Target, an FeS cluster biogenesis domain-containing protein from Clostridium: MNIVFDEKVKKALLELLKDTSADYIRIKPFRGCGKPAYQISISFKGKKDDEEKINEINFVFSKEDRDIIDNIEIKYDKDIYNDGFYIRKIL
Starting binder, a minibinder of 89 residues: SEEDDVGLSPEERERRLRENAPYLQGVLDAAVEKFKRRDGRQTLSNYRMLRREFLKFVLEHYGPRQAAVARAALARLEVEVRAAEAAAQ

Folding the sequences together gives this model.
């Protein structure tokens, strides 16, 4: 599982997890026009989820989404991206 | 309900509720342990955040019947948090 993010993103993800008992960053794919789009949220782990710990961040995603989630890059900028995060598939 | 019980008989729906309850109780227990270990006081405000997040998760992944079971479990925790907050004041 390859999920790429820099320290700016890591700090933003930890801020989402601050003051919550939900320990996971959920990545959920959805169809837009063209390439897959992705959503980030905080969550618990369900029975149908896989988890991956990458650079001290605990991620969860549906088992059926594993291939779509693999090889993504997470970017963060509150001034540029809606909700501050942008996720894209790495070729 | 049609969202969470597509194609299931009443008996199958009841069985799924029973099968999922121990797993979800384990998830809740782990979350409560982390809530108790947080470096702040266990407050009603922090508890209500846990409750909202957990119920949202259960509703989205398991449906409204399972969320009702989770709500009952959380009500017992609320009693403990109220008592602990009152004792700390």
């Amino acid at each position: 599982m390859n999920i790429v993010f820099d320290e700016k993103v890591k700090k933003a993800l930890l801020e989402l997890l601050k003051d919550t008992s939900a320990d996971y960053i959920r990545i959920k794919p959805f169809r837009g026009c063209g390439k897959p789009a992705y959503q980030i949220s905080i969550s618990f782990k369900g029975k149908k989820d896989d988890e991956e710990k990458i650079n001290e961040i605990n991620f969860v995603f549906s088992k059926e989404d594993r291939d779509i989630i693999d090889n993504i890059e997470i970017k963060y900028d509150k001034d540029i991206y809606n909700d501050g995060f942008y996720i894209r598939k790495i070729l | 309900s049609e969202e969470d019980d597509v194609g299931l008989s009443p008996e199958e729906r009841e069985r799924r509720l029973r099968e999922n309850a121990p797993y979800l109780q384990g998830v809740l227990d782990a979350a409560v342990e982390k809530f108790k270990r947080r470096d702040g006081r266990q407050t009603l405000s922090n508890y209500r955040m846990l409750r909202r997040e957990f119920l949202k998760f259960v509703l989205e992944h398991y449906g409204p019947r399972q969320a009702a079971v989770a709500r009952a479990a959380l009500a017992r925790l609320e009693v403990e948090v109220r008592a602990a907050e009152a004792a700390a004041q």

The site on the target combines two loop stretches with neighboring strands. The first loop stretch runs from Asp19 to Ala22 and the second from Phe44 to Lys48; the strands contribute Asp23, Arg26, Lys28, Ser41, Ile42, Ser43 and Asp49. The surface is therefore mixed: one exposed aromatic ring, Phe44, sits among lysines, small polar residues, a few acids and open backbone.

The starting binder covers this site with two helices. From helix 1, Val27 and Ala31 pack on the target's Phe44, Tyr23 and Asn20 reach Lys45 to Lys47, and Lys34 pairs with Asp23, while Arg38 lies against Asp19. From helix 2, Phe54 and Phe57 also pack on Phe44, Glu53 hydrogen-bonds to Thr20, and Tyr62 hydrogen-bonds to the backbone of Lys47.

All structures and all changes in binding described here are computed, not measured. Each trial is compared with the parent sequence, meaning the best design so far.

### Trial 1: F35H

If the binder undergoes F35H, its complex with the target is predicted to form far more readily, and the mutation is carried forward. Position 35 lies on helix 1, at the edge of the interface. Phe35 only grazes the target's Ser21, and His35 does little more. The other changes are nearby or further off: the backbones of Glu19 and Leu50 now hydrogen-bond to Lys47 and Ser21, and Met49 packs on Thr20, while Ala31 loses its packing on Phe44. A polar ring probably suits the polar surroundings of Ser21 better than a greasy one, though the direct contacts alone do not account for so large a gain.

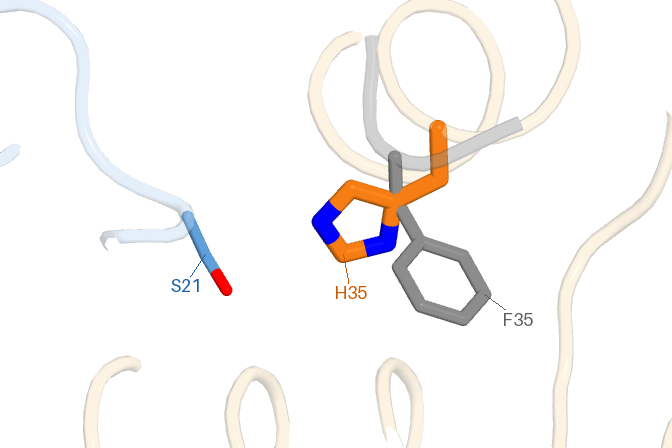
Close-up of F35H near the target's Ser21, with the old side chain in gray, the new one in orange and the target in blue. Throughout, dashed lines are the polar contacts of just the one model drawn; the text counts only contacts that most of the models share.

### Trial 2: S1N

As long as S1N is included, the binder is expected to track the parent sequence closely, and the parent stays as it is. Residue 1 is at the start of the binder, in a loop. Neither Ser1 nor Asn1 makes a steady contact with the target. The swap exchanges one small polar side chain for another away from the interface, which probably explains why so little changes.

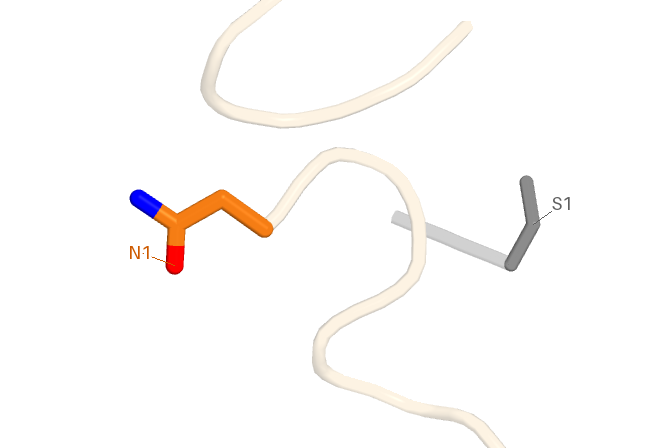
Close-up of S1N, with the old binder laid onto the new pose and no target residue close enough to be drawn.

### Trial 3: H61W

Introducing H61W into the binder leaves its predicted affinity for the target about the same, so the parent sequence is kept. Position 61 is on helix 2, facing the target's Arg26. His61 packs on that arginine, and so does Trp61. Elsewhere, Phe57 gives up its packing on Lys45. The larger ring appears to replace the smaller one without adding anything that Arg26 particularly rewards, since neither supplies a negative charge.

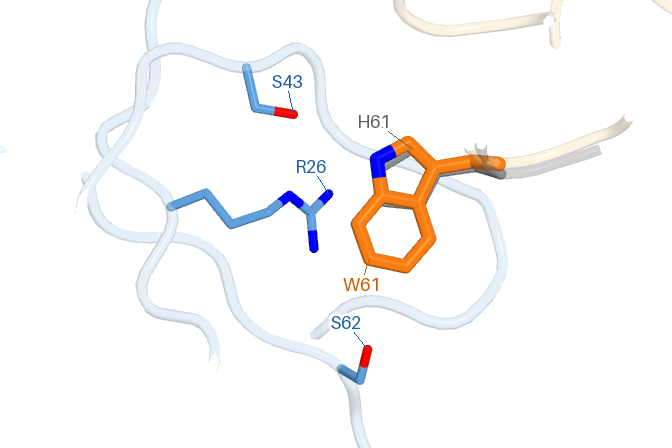
Close-up of H61W with the target's Arg26, Ser43 and Ser62.

### Trial 4: F54L

F54L yields a binder that, compared to the parent sequence, is predicted to grip the target far less firmly, and it is set aside. Phe54 sits on helix 2 and packs on the target's Phe44. With Leu54, the modeling does not settle on a dependable placement of the binder, so no new contacts can be read. Leucine is still hydrophobic but has no aromatic ring, which suggests that greasiness alone is not enough against Phe44 here.

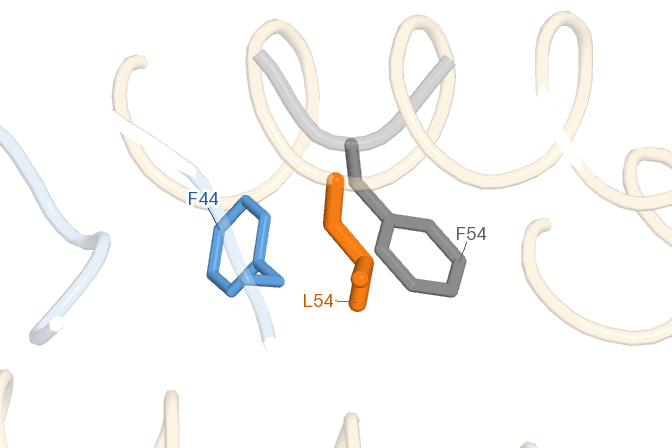
Close-up of F54L beside the target's Phe44.

### Trial 5: E19F

If the binder undergoes E19F, its complex with the target is predicted to form far less readily, and the parent sequence stands. Glu19 is on helix 1, where its backbone hydrogen-bonds to the target's Lys47. The variant has no trustworthy docked arrangement to compare. Because the recorded contact belongs to the backbone, it does not show directly why the side chain matters. One possible reason is that phenylalanine removes a negative charge from a neighborhood containing Lys47 and Lys48.

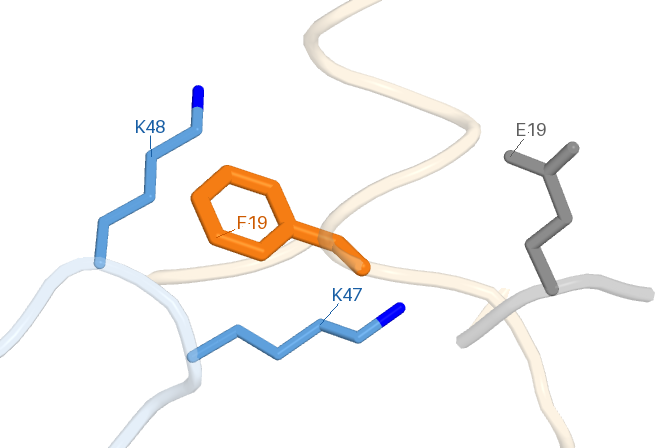
Close-up of E19F, with the variant laid onto the earlier design's pose, near the target's Lys47 and Lys48.

### Trial 6: K34E

As long as K34E is included, the binder is expected to underperform the parent sequence by a wide margin, so the mutation is not kept. Lys34, on helix 1, packs on the target's Asp23 and forms a salt bridge with it, and its side chain also hydrogen-bonds to the backbone of Thr20. For Glu34, the predicted placement is too uncertain to interpret. The likely problem is charge: glutamate would set a negative group against the negative Asp23, where lysine offers a positive one.

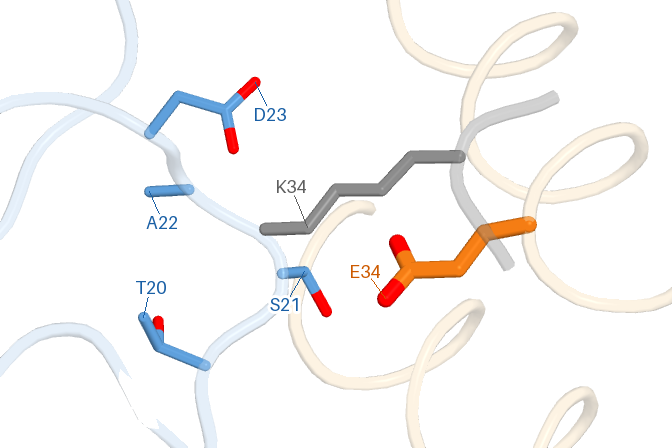
Close-up of K34E, with the variant laid onto the earlier design's pose, near the target's Thr20, Ser21, Ala22 and Asp23.

### Trial 7: M49Y

Introducing M49Y into the binder sharply decreases its predicted affinity for the target, and the parent sequence is retained. Met49 is on helix 2 and packs on the target's Thr20. Tyr49 keeps that packing, so the local contact does not explain the loss. The differences lie elsewhere: the backbone hydrogen bond from Glu19 to Lys47 disappears, as does the packing of Leu50 on Phe44, while Glu60 gains a salt bridge with Lys28. The bulkier, more rigid tyrosine may fit only at the expense of its neighbors.

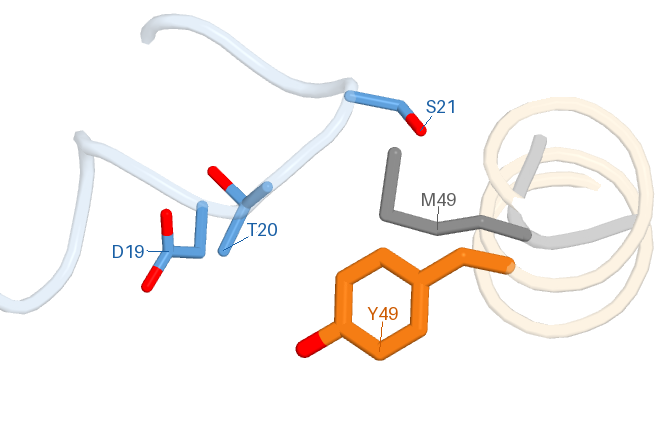
Close-up of M49Y with the target's Asp19, Thr20 and Ser21.

### Trial 8: F57T

F57T yields a binder that, compared to the parent sequence, is predicted to grip the target far less firmly, and the parent is unchanged. Phe57 is on helix 2 and packs on the target's Phe44 and Lys45. Once it becomes Thr57, the model gives no reliable pose. Threonine is smaller, partly polar and not aromatic, so it probably cannot cover the surface that the phenylalanine ring covers.

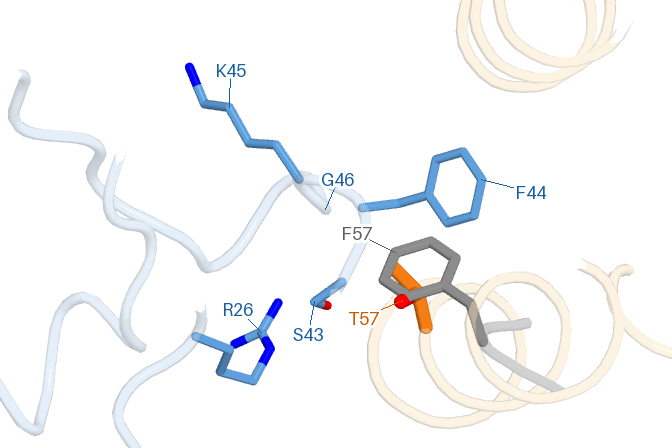
Close-up of F57T with the target's Arg26, Ser43, Phe44, Lys45 and Gly46.

### Trial 9: F57S

If the binder undergoes F57S, its complex with the target is predicted to form far less readily, and the parent sequence is kept again. The position is the same as in the previous trial, with the same packing on Phe44 and Lys45 at stake. Ser57 also leaves the docked arrangement unresolved. Serine is smaller still and polar, so the likely cause is again the loss of a broad hydrophobic surface.

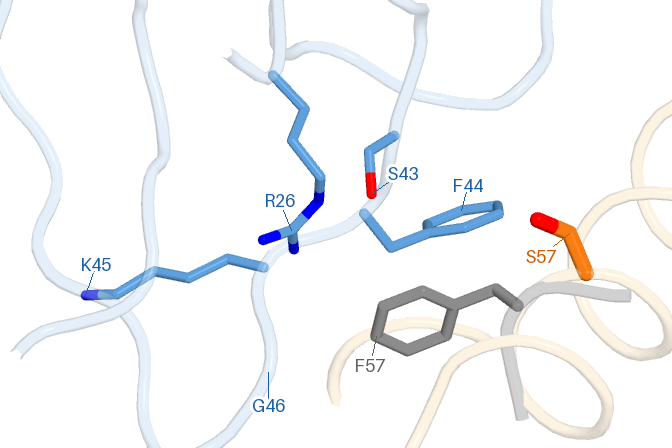
Close-up of F57S, with the variant laid onto the earlier design's pose, near the target's Arg26, Ser43, Phe44, Lys45 and Gly46.

### Trial 10: V27W

As long as V27W is included, the binder is expected to underperform the parent sequence by a wide margin, and it is not carried forward. Val27 is on helix 1 and packs on the target's Phe44. Trp27 has no confidently predicted contacts. Tryptophan is hydrophobic and aromatic, so a lack of either quality cannot be the fault; its much greater size is the more likely one.

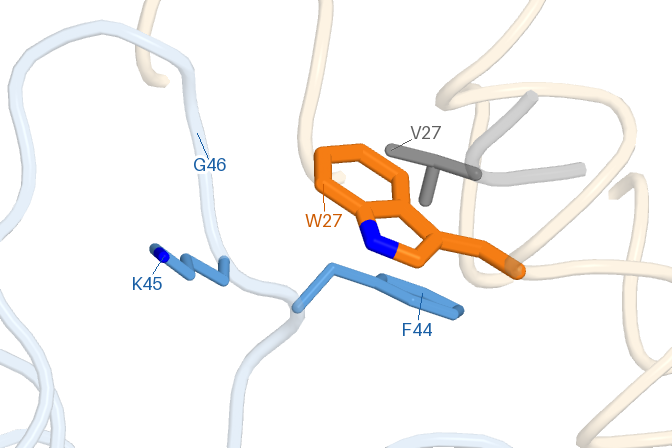
Close-up of V27W with the target's Phe44, Lys45 and Gly46.

### Trial 11: Q42F

Introducing Q42F into the binder increases its predicted affinity for the target, and the parent sequence now carries F35H/Q42F. Residue 42 lies in the loop between the two helices. Neither Gln42 nor Phe42 steadily touches the target. The one recorded gain is at a distance, where Glu53 on helix 2 now packs on Phe44. The contacts do not explain the improvement; an effect within the binder itself is possible but not shown.

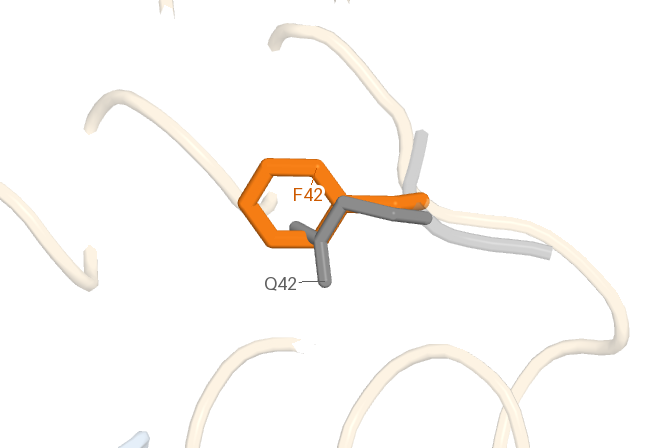
Close-up of Q42F, with no target residue close enough to be drawn.

### Trial 12: V27Y

V27Y yields a binder that, compared to the parent sequence, is predicted to grip the target far less firmly, so Val27 stays. In the parent, this helix 1 residue packs on the target's Phe44. Tyr27 packs on Lys45 instead and hydrogen-bonds to its backbone. Around it, Ala31 packs on Ser21, Tyr62 packs on Lys47, and Arg38 hydrogen-bonds to the backbone of Lys18. Against these gains, Glu19 loses its hydrogen bond to Lys47, Tyr23 its packing on Gly46, and Lys34 its hydrogen bond to the backbone of Ser21. As with tryptophan, the larger side chain seems too big to keep valine's place against Phe44.

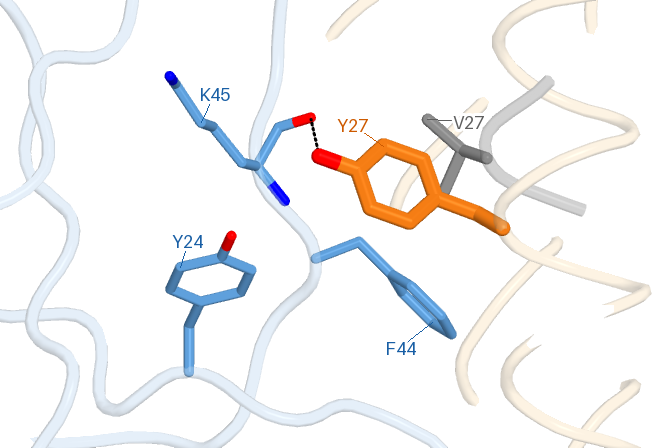
Close-up of V27Y with the target's Tyr24, Phe44 and Lys45.

### Trial 13: M49H

If the binder undergoes M49H, its complex with the target is predicted to form less readily, and the parent sequence remains in place. Met49, on helix 2, now packs on both Asp19 and Thr20 of the target. His49 merely skims Asp19 and Ser21. The more polar ring probably fills this spot less well than methionine's flexible, hydrophobic chain.

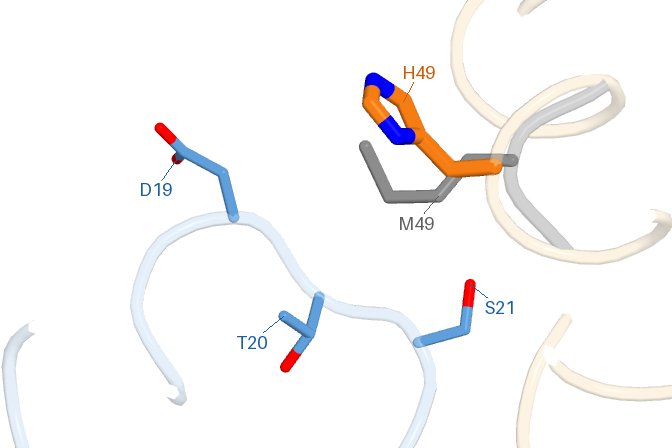
Close-up of M49H with the target's Asp19, Thr20 and Ser21.

### Trial 14: L50A

As long as L50A is included, the binder is expected to underperform the parent sequence, and the mutation is dropped. Leu50 is on helix 2, where its side chain packs on the target's Ser21 and Phe44 and its backbone hydrogen-bonds to Ser21. Ala50 keeps the backbone bond but loses the packing. Ala31 partly compensates by packing on Phe44, and Lys34 and Arg38 find the backbones of Leu17 and Lys18. However, Glu19's hydrogen bond to Lys47 and Lys34's to the backbone of Ser21 are gone. Alanine is probably just too small to fill the space.

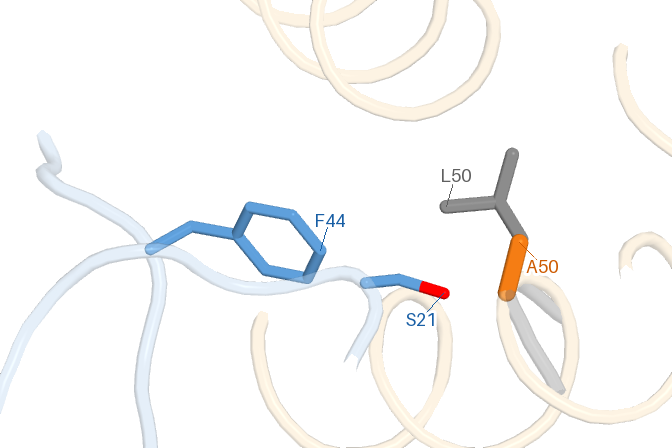
Close-up of L50A with the target's Ser21 and Phe44.

### Trial 15: F57V

Introducing F57V into the binder sharply decreases its predicted affinity for the target, and Phe57 is retained. In the current parent, Phe57 packs on the target's Phe44, Lys45 and Gly46; Val57 reaches only Phe44. Ala31, Arg38 and Tyr62 gain packing on Phe44, Asp19 and Lys47, but Glu19's hydrogen bond to Lys47 and Tyr23's packing on Gly46 are lost. Valine is hydrophobic, so the likely shortfall is in size and aromatic surface.

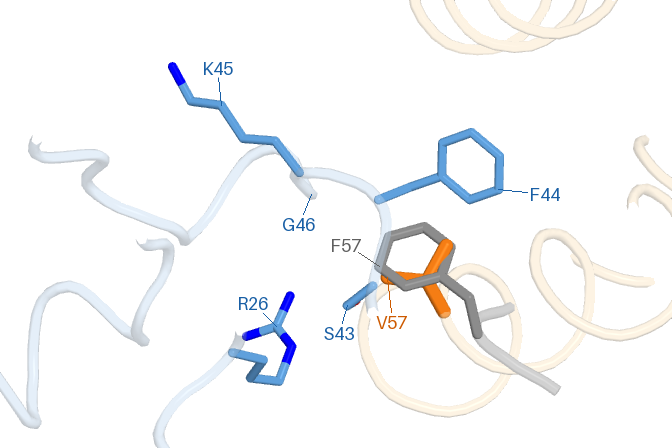
Close-up of F57V with the target's Arg26, Ser43, Phe44, Lys45 and Gly46.

### Trial 16: H61E

H61E yields a binder that, compared to the parent sequence, is predicted to grip the target more firmly, and it is carried forward. His61, on helix 2, packs on the target's Arg26. Glu61 keeps that packing and adds salt bridges with Arg26 and Lys28, although it also sits close to the like-charged Asp49. Elsewhere, Arg38 packs on Asp19. The negative charge probably suits the two basic residues well enough to outweigh the nearby acid.

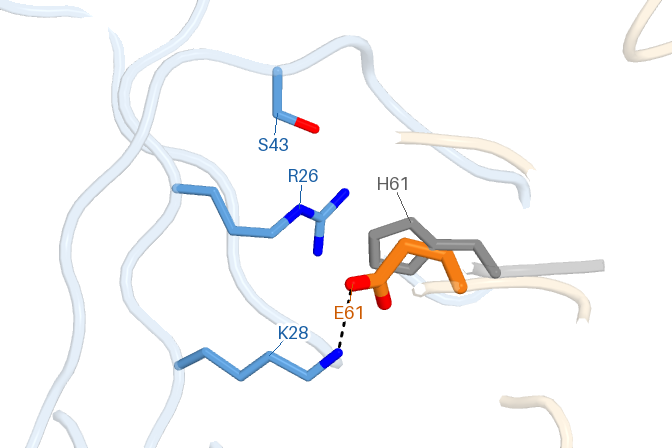
Close-up of H61E with the target's Arg26, Lys28 and Ser43.

### The resulting design

The best design overall carries F35H/Q42F/H61E, and its predicted binding is far better than that of the starting binder: SEEDDVGLSPEERERRLRENAPYLQGVLDAAVEKHKRRDGRFTLSNYRMLRREFLKFVLEEYGPRQAAVARAALARLEVEVRAAEAAAQ

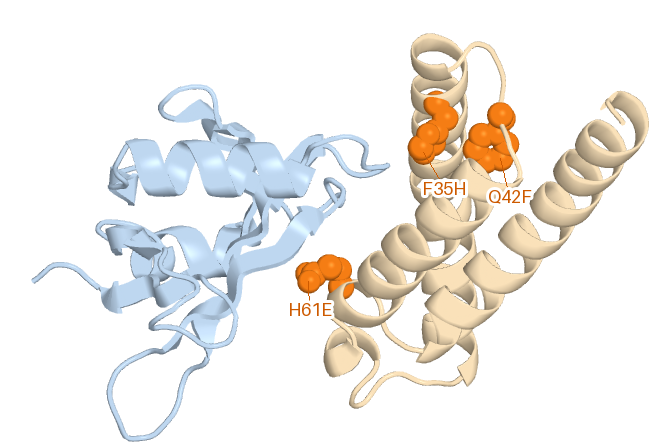
The whole final complex, with the target in pale blue, the binder in pale orange and the side chains that differ from the start as orange spheres.

### What this target wants from a binder

The predictions favor a hydrophobic center around the target's Phe44, framed by matched charges. On helix 2, positions 54 and 57 call for phenylalanine: leucine fails at 54, and threonine, serine and valine all fail at 57. Position 50 favors leucine over the smaller alanine. On helix 1, position 27 favors compact valine, since both tryptophan and tyrosine are predicted to be far worse. More aromatic bulk is therefore not better everywhere around Phe44. Position 49, facing Asp19 and Thr20, favors methionine over tyrosine or histidine.

At the rim, charge matters. Position 34 needs a positive side chain opposite Asp23, and reversing that charge is heavily penalized. Position 61 favors glutamate near Arg26 and Lys28, whereas tryptophan there is merely neutral. Glutamate is also preferred to phenylalanine at position 19, though the reason is less certain. Histidine at position 35, which in the final model hydrogen-bonds to Ser21, is favored over phenylalanine.

Phenylalanine at position 42 helps in the predictions without touching the target, so its benefit should not be read as a contact rule. Tyr23, Glu53 and Tyr62 make several contacts in the final model, but no trial changes them, and their importance remains untested. The predictions advise against shrinking the aromatic residues at 54 and 57, enlarging position 27, or placing a negative charge against Asp23.